Changes to a minibinder against a response regulator

The target is a response regulator from Rhodocytophaga aerolata, possibly a single domain of it: MKNVTTILIVDDDEASSYLIKDTLQELAITDKVKTVYNGKQALDYLEATLGTTQADESEQGTTLILLDLNMPVMNGFEFLDEFTANYESILNKVSICILTSSVSSKDISRAGRYSIAGFITKPLTVDNLLPILEKER

The starting minibinder is: MLVEEIRRLMREIEELGLAKYNELKDRAFELARRKFEESDSSNEEVLEFLARILEKLLAWARRDKRLRQQ

The predicted pose of the binder on its target:
């Protein structure tokens, strides 16, 4: 994964998010880490921060989304549906990694229908995140 | 009691015998305390967050144990 400049944690559970942040601090990939609590807030954040920017791809870093599946208001699959259908102009600025407690074969199969960077079962660790970061190029 | 609940959660995580979760369990109090380090929080708030962390670890550890037995 090329030059991650922002990590967006999309997770409604504060304890889970704090554990994720602890792992991200250990890796020190970026100091721009944002947490939102559902898919709707994630869409709002992406629109506000990426929706109007027309930067050269060589100068723009990637926003990595760590996306939980089970959330209130707008769950992770609902977010994926809405994002891929209606946010085409910023798709190339974002990489999505599902990070969830689920081990359901149904969830894994459904996730495979989207262009995602990976599927990680919680907890997030250095060992399971590094391969995702290295896949780009 | 919150303290008794925390002791039970730690014991259940230990009994599952998965090294990853024992390591996270051993760090859990420090993590909970750090969350409130810059606030005027009570010991009870720290312990409540610690319990929430341990509940997540136990749930994930039980999930992983079940998967290894399949």
């Amino acid at each position: 994964m090329k030059n991650v400049t922002t990590i967006l944690i999309v997770d409604d559970d504060e304890a889970s998010s704090y554990l994720i942040k602890d792992t991200l601090q250990e890796l020190a990939i970026t100091d721009k880490v944002k947490t939102v609590y559902n898919g709707k807030q994630a869409l709002d954040y992406l629109e506000a921060t990426l929706g109007t920017t027309q930067a050269d791809e060589s100068e723009q870093g990637t926003t990595l989304i760590l996306l939980d599946l089970n959330m209130p208001v707008m769950n992770g699959f609902e977010f994926l549906d809405e994002f891929t259908a209606n946010y085409e102009s910023i798709l190339n600025k974002v990489s999505i990694c599902i990070l969830t407690s689920s081990v359901s074969s149904k969830d894994i199969s459904r996730a495979g229908r989207y262009s995602i960077a990976g599927f990680i079962t919680k907890p997030l660790t250095v060992d399971n995140l590094l391969p995702i970061l290295e896949k780009e190029r | 009691m919150l303290v008794e609940e925390i002791r039970r959660l730690m014991r259940e995580i230990e009994e599952l015998g998965l090294a990853k979760y024992n390591e996270l369990k051993d760090r859990a109090f420090e993590l909970a305390r750090r969350k409130f380090e810059e606030s005027d929080s009570s010991n009870e708030e720290v312990l409540e967050f610690l319990a929430r962390i341990l509940e997540k670890l136990l749930a994930w550890a039980r999930r992983d144990k079940r998967l290894r037995q399949q």

All the structures and binding effects described here are computed predictions, with no laboratory measurement behind them.

The first change to the binder, Trp60Ile, is expected to weaken the complex greatly. In the starting design, Trp60 on helix 3 lies against the target's Leu19, Lys122 and Pro123 and hydrogen-bonds to its Ser101. With isoleucine, the binder cannot be placed reliably, perhaps because a short, branched side chain cannot cover the same surface. Trp60 stays.

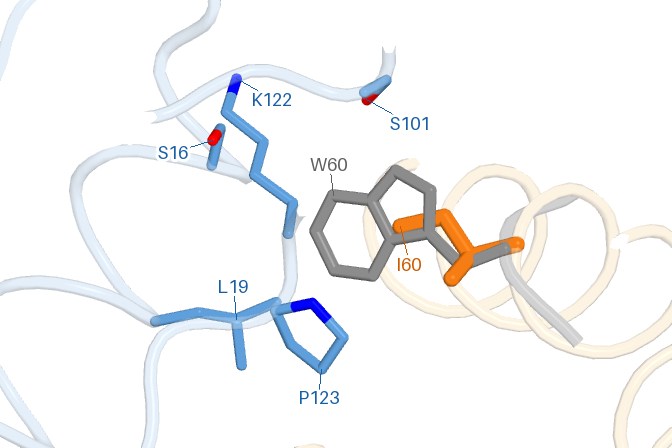
Trp60Ile, with the old side chain in gray, the new one in orange, and target residues including Leu19, Ser101 and Pro123 in blue. These views use one predicted model apiece and draw its polar contacts as dashes; a bond that most other predictions lack is treated as absent in the text.

Given Trp60Val, the variant is expected to bind far less well than the starting design. Valine is smaller still, and again no trustworthy arrangement of the complex emerges. Being hydrophobic is apparently not enough here.

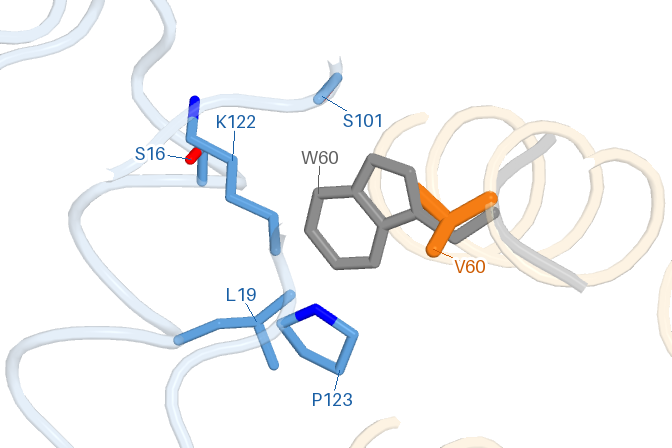
Trp60Val laid onto the earlier design's pose, near target Leu19, Lys122 and Pro123.

Under Leu57Val, predicted binding is essentially unaffected. Leu57 on helix 3 only grazes the target's Leu19, so there is probably little to lose when valine drops that contact. The binder's Leu31 meanwhile picks up target Tyr18. The change is not kept.

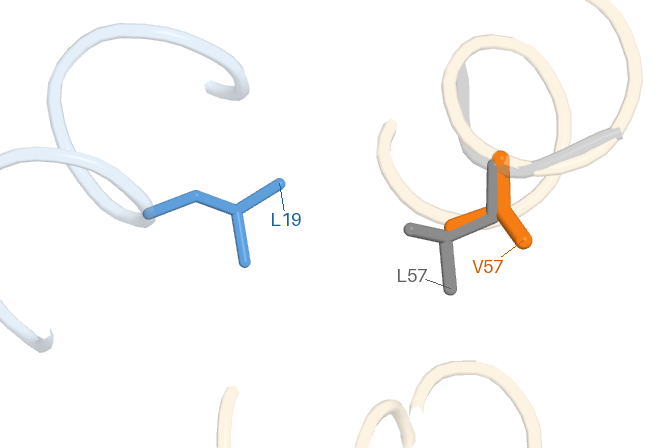
Leu57Val beside target Leu19.

The Ile53Phe variant is predicted to bind much less tightly than the starting design. Both side chains reach from helix 3 to the target's Leu19, but the binder's Arg63 loses touch with target Thr121. The ring may be too bulky for this spot and shift the helix.

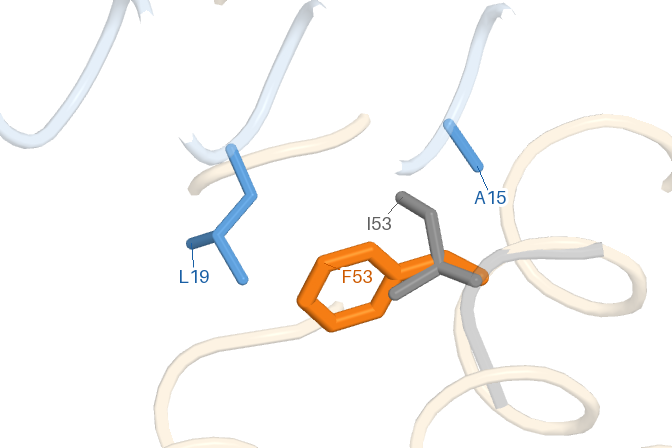
Ile53Phe with target Ala15 and Leu19.

If we introduce Glu5Ala, we expect tighter binding, and this variant becomes the best design so far. Position 5 is on helix 1, where neither residue makes lasting contact with the target. Elsewhere, the binder's Leu31 gains contact with target Leu19, and its Lys35 loses a backbone hydrogen bond to target Tyr18. These shifts do not clearly explain the gain, though alanine favors helices and might steady the fold.

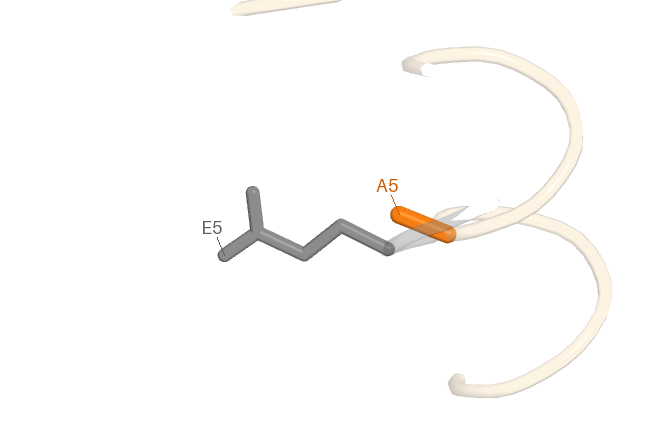
Glu5Ala, with no target residue near enough to draw.

The predicted outcome of Phe49Arg, made with Ala5 now in place, is a loss of binding. Phe49 on helix 3 covers the target's Glu14, Ala15 and Tyr18, whereas arginine keeps only Tyr18. The binder's Lys35 also lets go of target Glu14 and Tyr18, and its Leu31 of target Leu19. A flexible, charged chain seems a poor substitute for the ring.

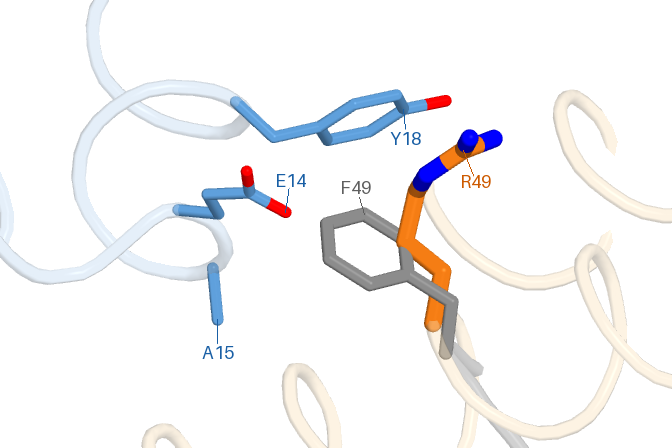
Phe49Arg with target Glu14, Ala15 and Tyr18.

Trp60Gln is expected to weaken the complex severely. Glutamine can donate a hydrogen bond, as tryptophan does to the target's Ser101, but it has no broad face to lay against target Lys122 and Pro123. The binder finds no reliable placement, which suggests that hydrogen-bonding ability alone is insufficient.

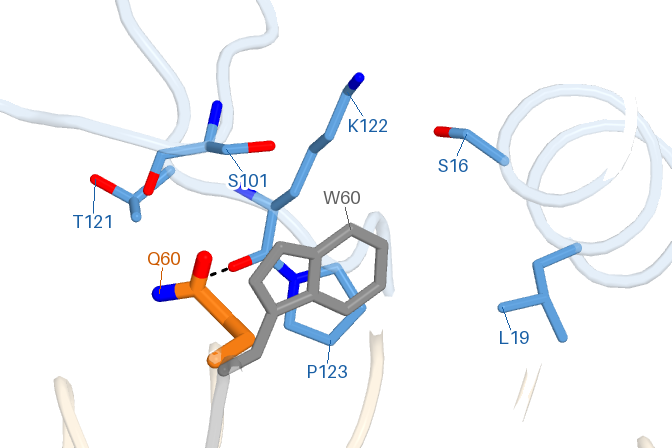
Trp60Gln with target Leu19, Ser101, Lys122 and Pro123.

Given Ser39Glu, the variant is expected to bind about as well as the best design so far. This loop position has no persistent target contact before or after, so the added charge presumably has little to act on. Ser39 stays.

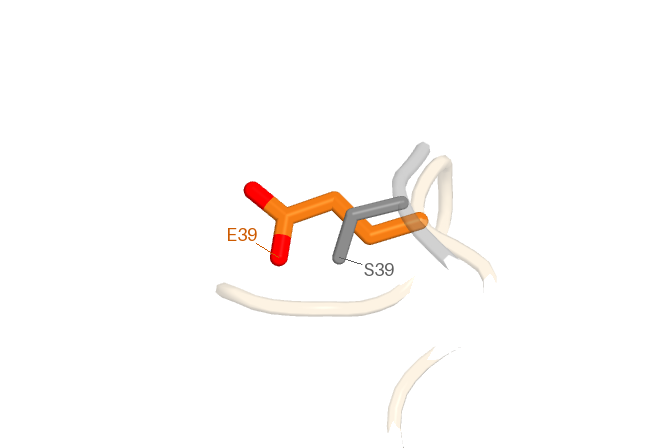
Ser39Glu, with no target residue close enough to show.

Under Arg27Lys, modelled binding is much the same. Arg27 on helix 2 forms a salt bridge with the target's Asp22, and lysine keeps it while adding another to target Glu26. Either positive residue seems to serve, and the extra bridge brings no evident benefit. Arg27 is retained.

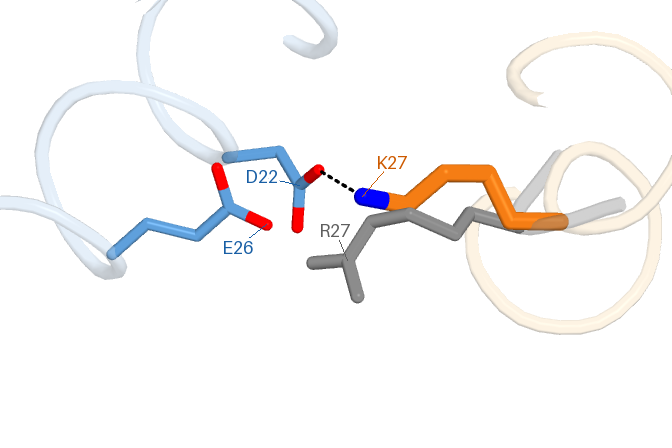
Arg27Lys with target Asp22 and Glu26.

The Trp60Tyr variant is predicted to bind about as tightly as the best design so far. Tyrosine still rests on the target's Lys122 and Pro123, although it gives up the contact with target Leu19 and the hydrogen bond to Ser101. Set beside isoleucine, valine and glutamine, this suggests that the essential feature is an aromatic ring against that target loop. Trp60 is carried forward.

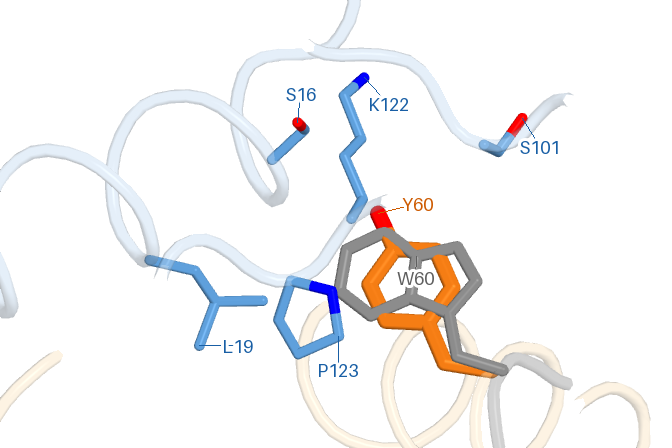
Trp60Tyr with target Leu19, Ser101, Lys122 and Pro123.

If we introduce Arg52Met, we expect looser binding. Arg52 on helix 3 makes a salt bridge with the target's Glu14. Methionine settles against target Ala15 instead, and the binder's Leu31 loses target Leu19. The new nonpolar contact apparently does not make up for removing a positive charge near an acidic patch.

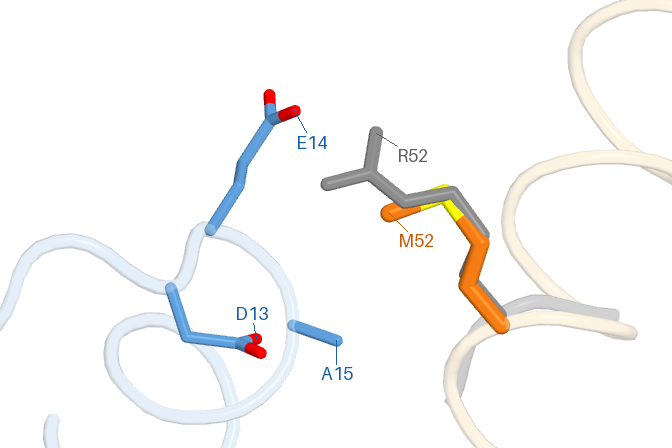
Arg52Met with target Asp13, Glu14 and Ala15.

The predicted outcome of Arg52Lys is no real change in binding. Lysine also lacks the bridge to the target's Glu14 and merely brushes its Ala15, but unlike methionine it is positive. The charge may therefore matter more than that particular ion pair. Arg52 stays.

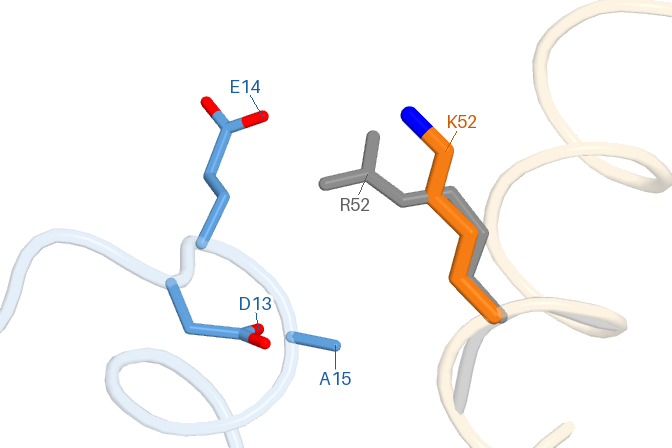
Arg52Lys with target Asp13, Glu14 and Ala15.

Leu31Ile is expected to strengthen the complex, and it joins Glu5Ala in the best design so far. Leu31 on helix 2 touches the target's Tyr18, Leu19 and Asp22. Isoleucine keeps Tyr18 and Asp22, and the binder's Arg34 now leans on that tyrosine too. Branching next to the backbone restricts a side chain's motion and may give a better fit against this target helix.

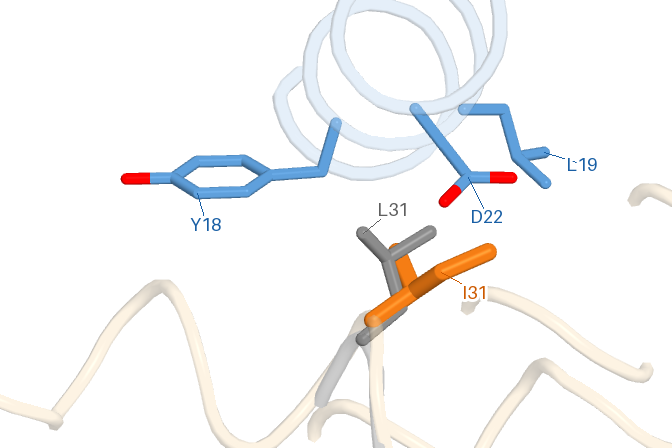
Leu31Ile with target Tyr18, Leu19 and Asp22.

Given Ile31Val, the variant is expected to roughly equal the best design so far in binding. Valine holds the target's Tyr18 and Asp22 and regains its Leu19, while the binder's Arg34 comes off Tyr18. The Arg34 contact is thus unlikely to explain isoleucine's advantage over leucine by itself, and the branching shared with valine is the better candidate. Ile31 is kept.

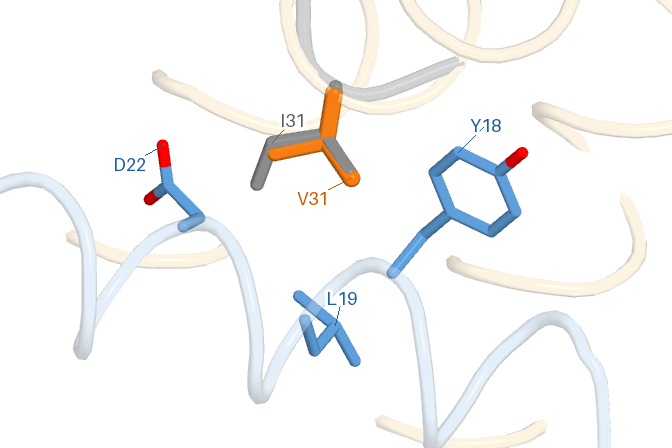
Ile31Val with target Tyr18, Leu19 and Asp22.

Under Ile53Tyr, predicted binding is far worse. In the best design so far, Ile53 sits against the target's Ala15 and Leu19, and tyrosine retains only Leu19. The binder's Ile31 gains that leucine, but its Leu57 loses it, and its Arg34 leaves target Tyr18. As with phenylalanine, the likely trouble is a ring too large for the space between the helices.

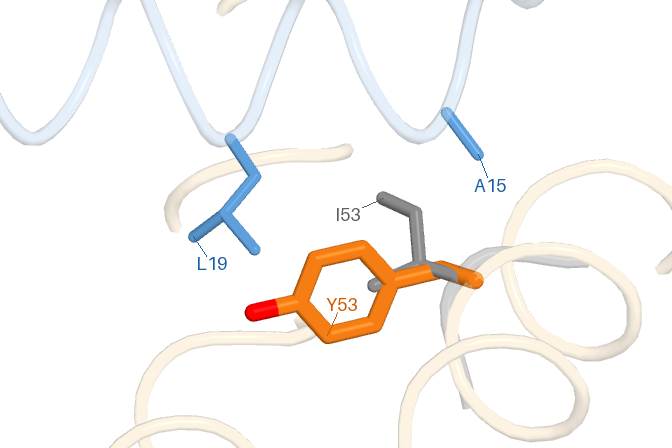
Ile53Tyr with target Ala15 and Leu19.

The Phe49Ala variant is predicted to bind less tightly than the best design so far. Alanine keeps none of the ring's contacts with the target's Glu14, Ala15 and Tyr18, and the binder's Arg34 also slips off Tyr18. Together with the arginine variant, this points to a need for a large nonpolar surface here.

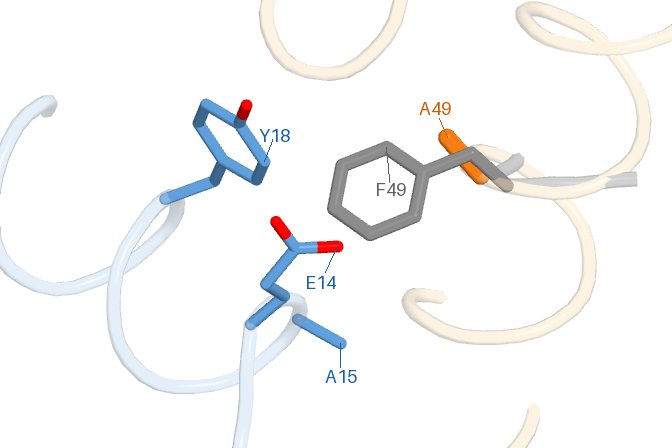
Phe49Ala with target Glu14, Ala15 and Tyr18.

If we introduce Lys56Asn, we expect binding to hold steady. Lys56 on helix 3 forms a salt bridge with the target's Asp13, and asparagine hydrogen-bonds to the same residue. A neutral polar partner appears to be enough, but with no gain, Lys56 stays.

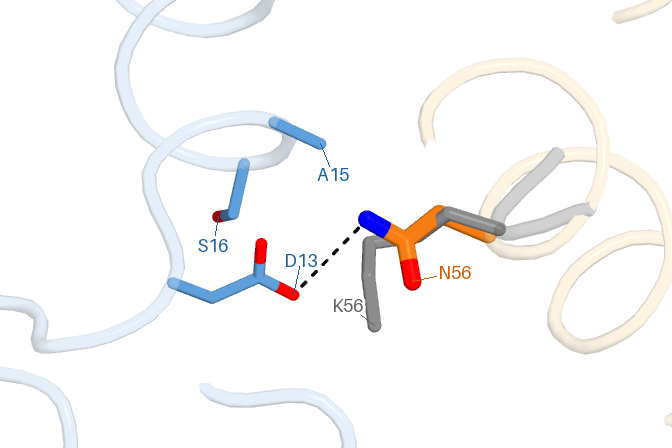
Lys56Asn with target Asp13, Ala15 and Ser16.

The predicted outcome of Lys35His is a loss of binding. Lys35 on helix 2 pairs with the target's Glu14 and lies along its Tyr18. Histidine hydrogen-bonds to both and still rests on the tyrosine, though the binder's Arg34 no longer does. Histidine is mostly uncharged at neutral pH, so its hydrogen bonds probably fall short of replacing the salt bridge.

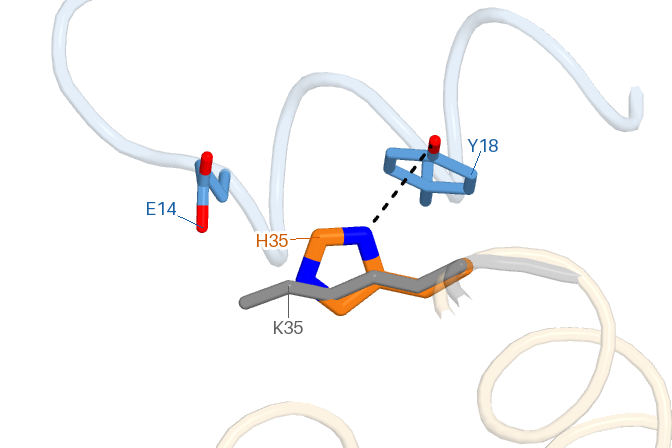
Lys35His with target Glu14 and Tyr18.

Lys35Glu is expected to weaken the complex greatly. Glutamate holds neither the target's Glu14 nor its Tyr18, and the interface rearranges around it. The binder's Ile31 and Arg34 lose target Asp22, and Arg34 also loses Tyr18, while the binder's Arg27 and Ile53 settle against Asp22 and Tyr18 respectively. Repulsion from Glu14 would explain why reversing the charge costs more than removing it.

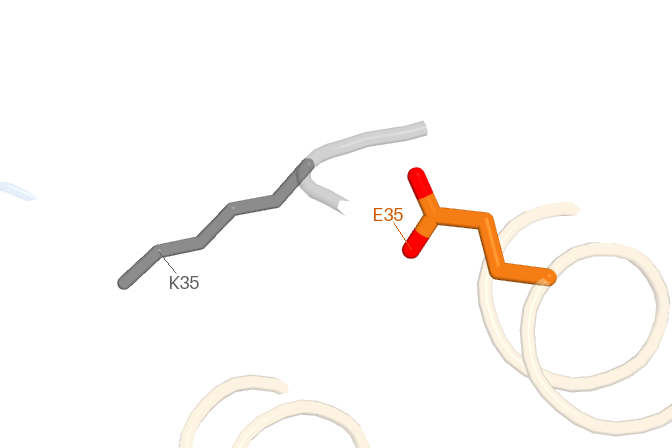
Lys35Glu, with the old binder laid onto the new pose and no target residue near enough to draw.

The best design overall carries Glu5Ala and Leu31Ile. It is predicted to bind far better than the starting design, and its interface is modelled with confidence.

Its sequence is: MLVEAIRRLMREIEELGLAKYNELKDRAFEIARRKFEESDSSNEEVLEFLARILEKLLAWARRDKRLRQQ

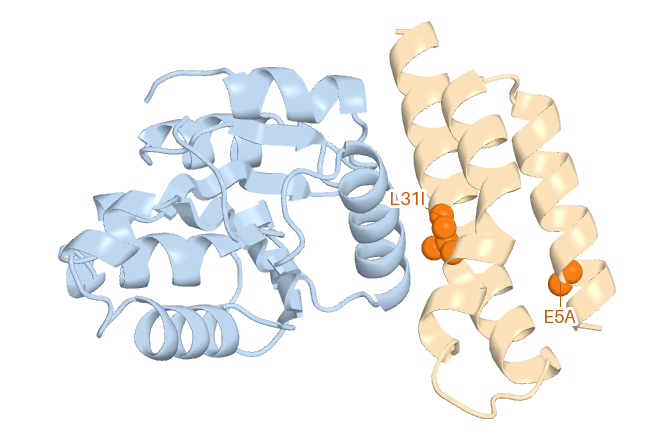
The whole final complex, with the target in pale blue, the binder in pale orange, and the binder's Ala5 and Ile31 side chains as orange spheres.

The predictions favor a binder whose helices 2 and 3 cover both the target helix running through Glu14 to Asp22 and the target loop holding Lys122 and Pro123. Against the loop, binder position 60 needs an aromatic ring, either tryptophan or tyrosine. Against the helix, they favor a broad nonpolar residue such as phenylalanine at 49, a compact isoleucine at 53, and isoleucine or valine at 31.

The target's acidic residues are best met by lysine at binder position 35, with arginine or lysine at 27 and 52, while either lysine or asparagine serves at 56. Away from the interface, alanine is preferred to glutamate at 5. To preserve predicted binding, avoid smaller nonaromatic residues at 60, rings at 53, alanine or arginine at 49, and the loss of positive charge at 35 or 52, especially by putting an acid at 35.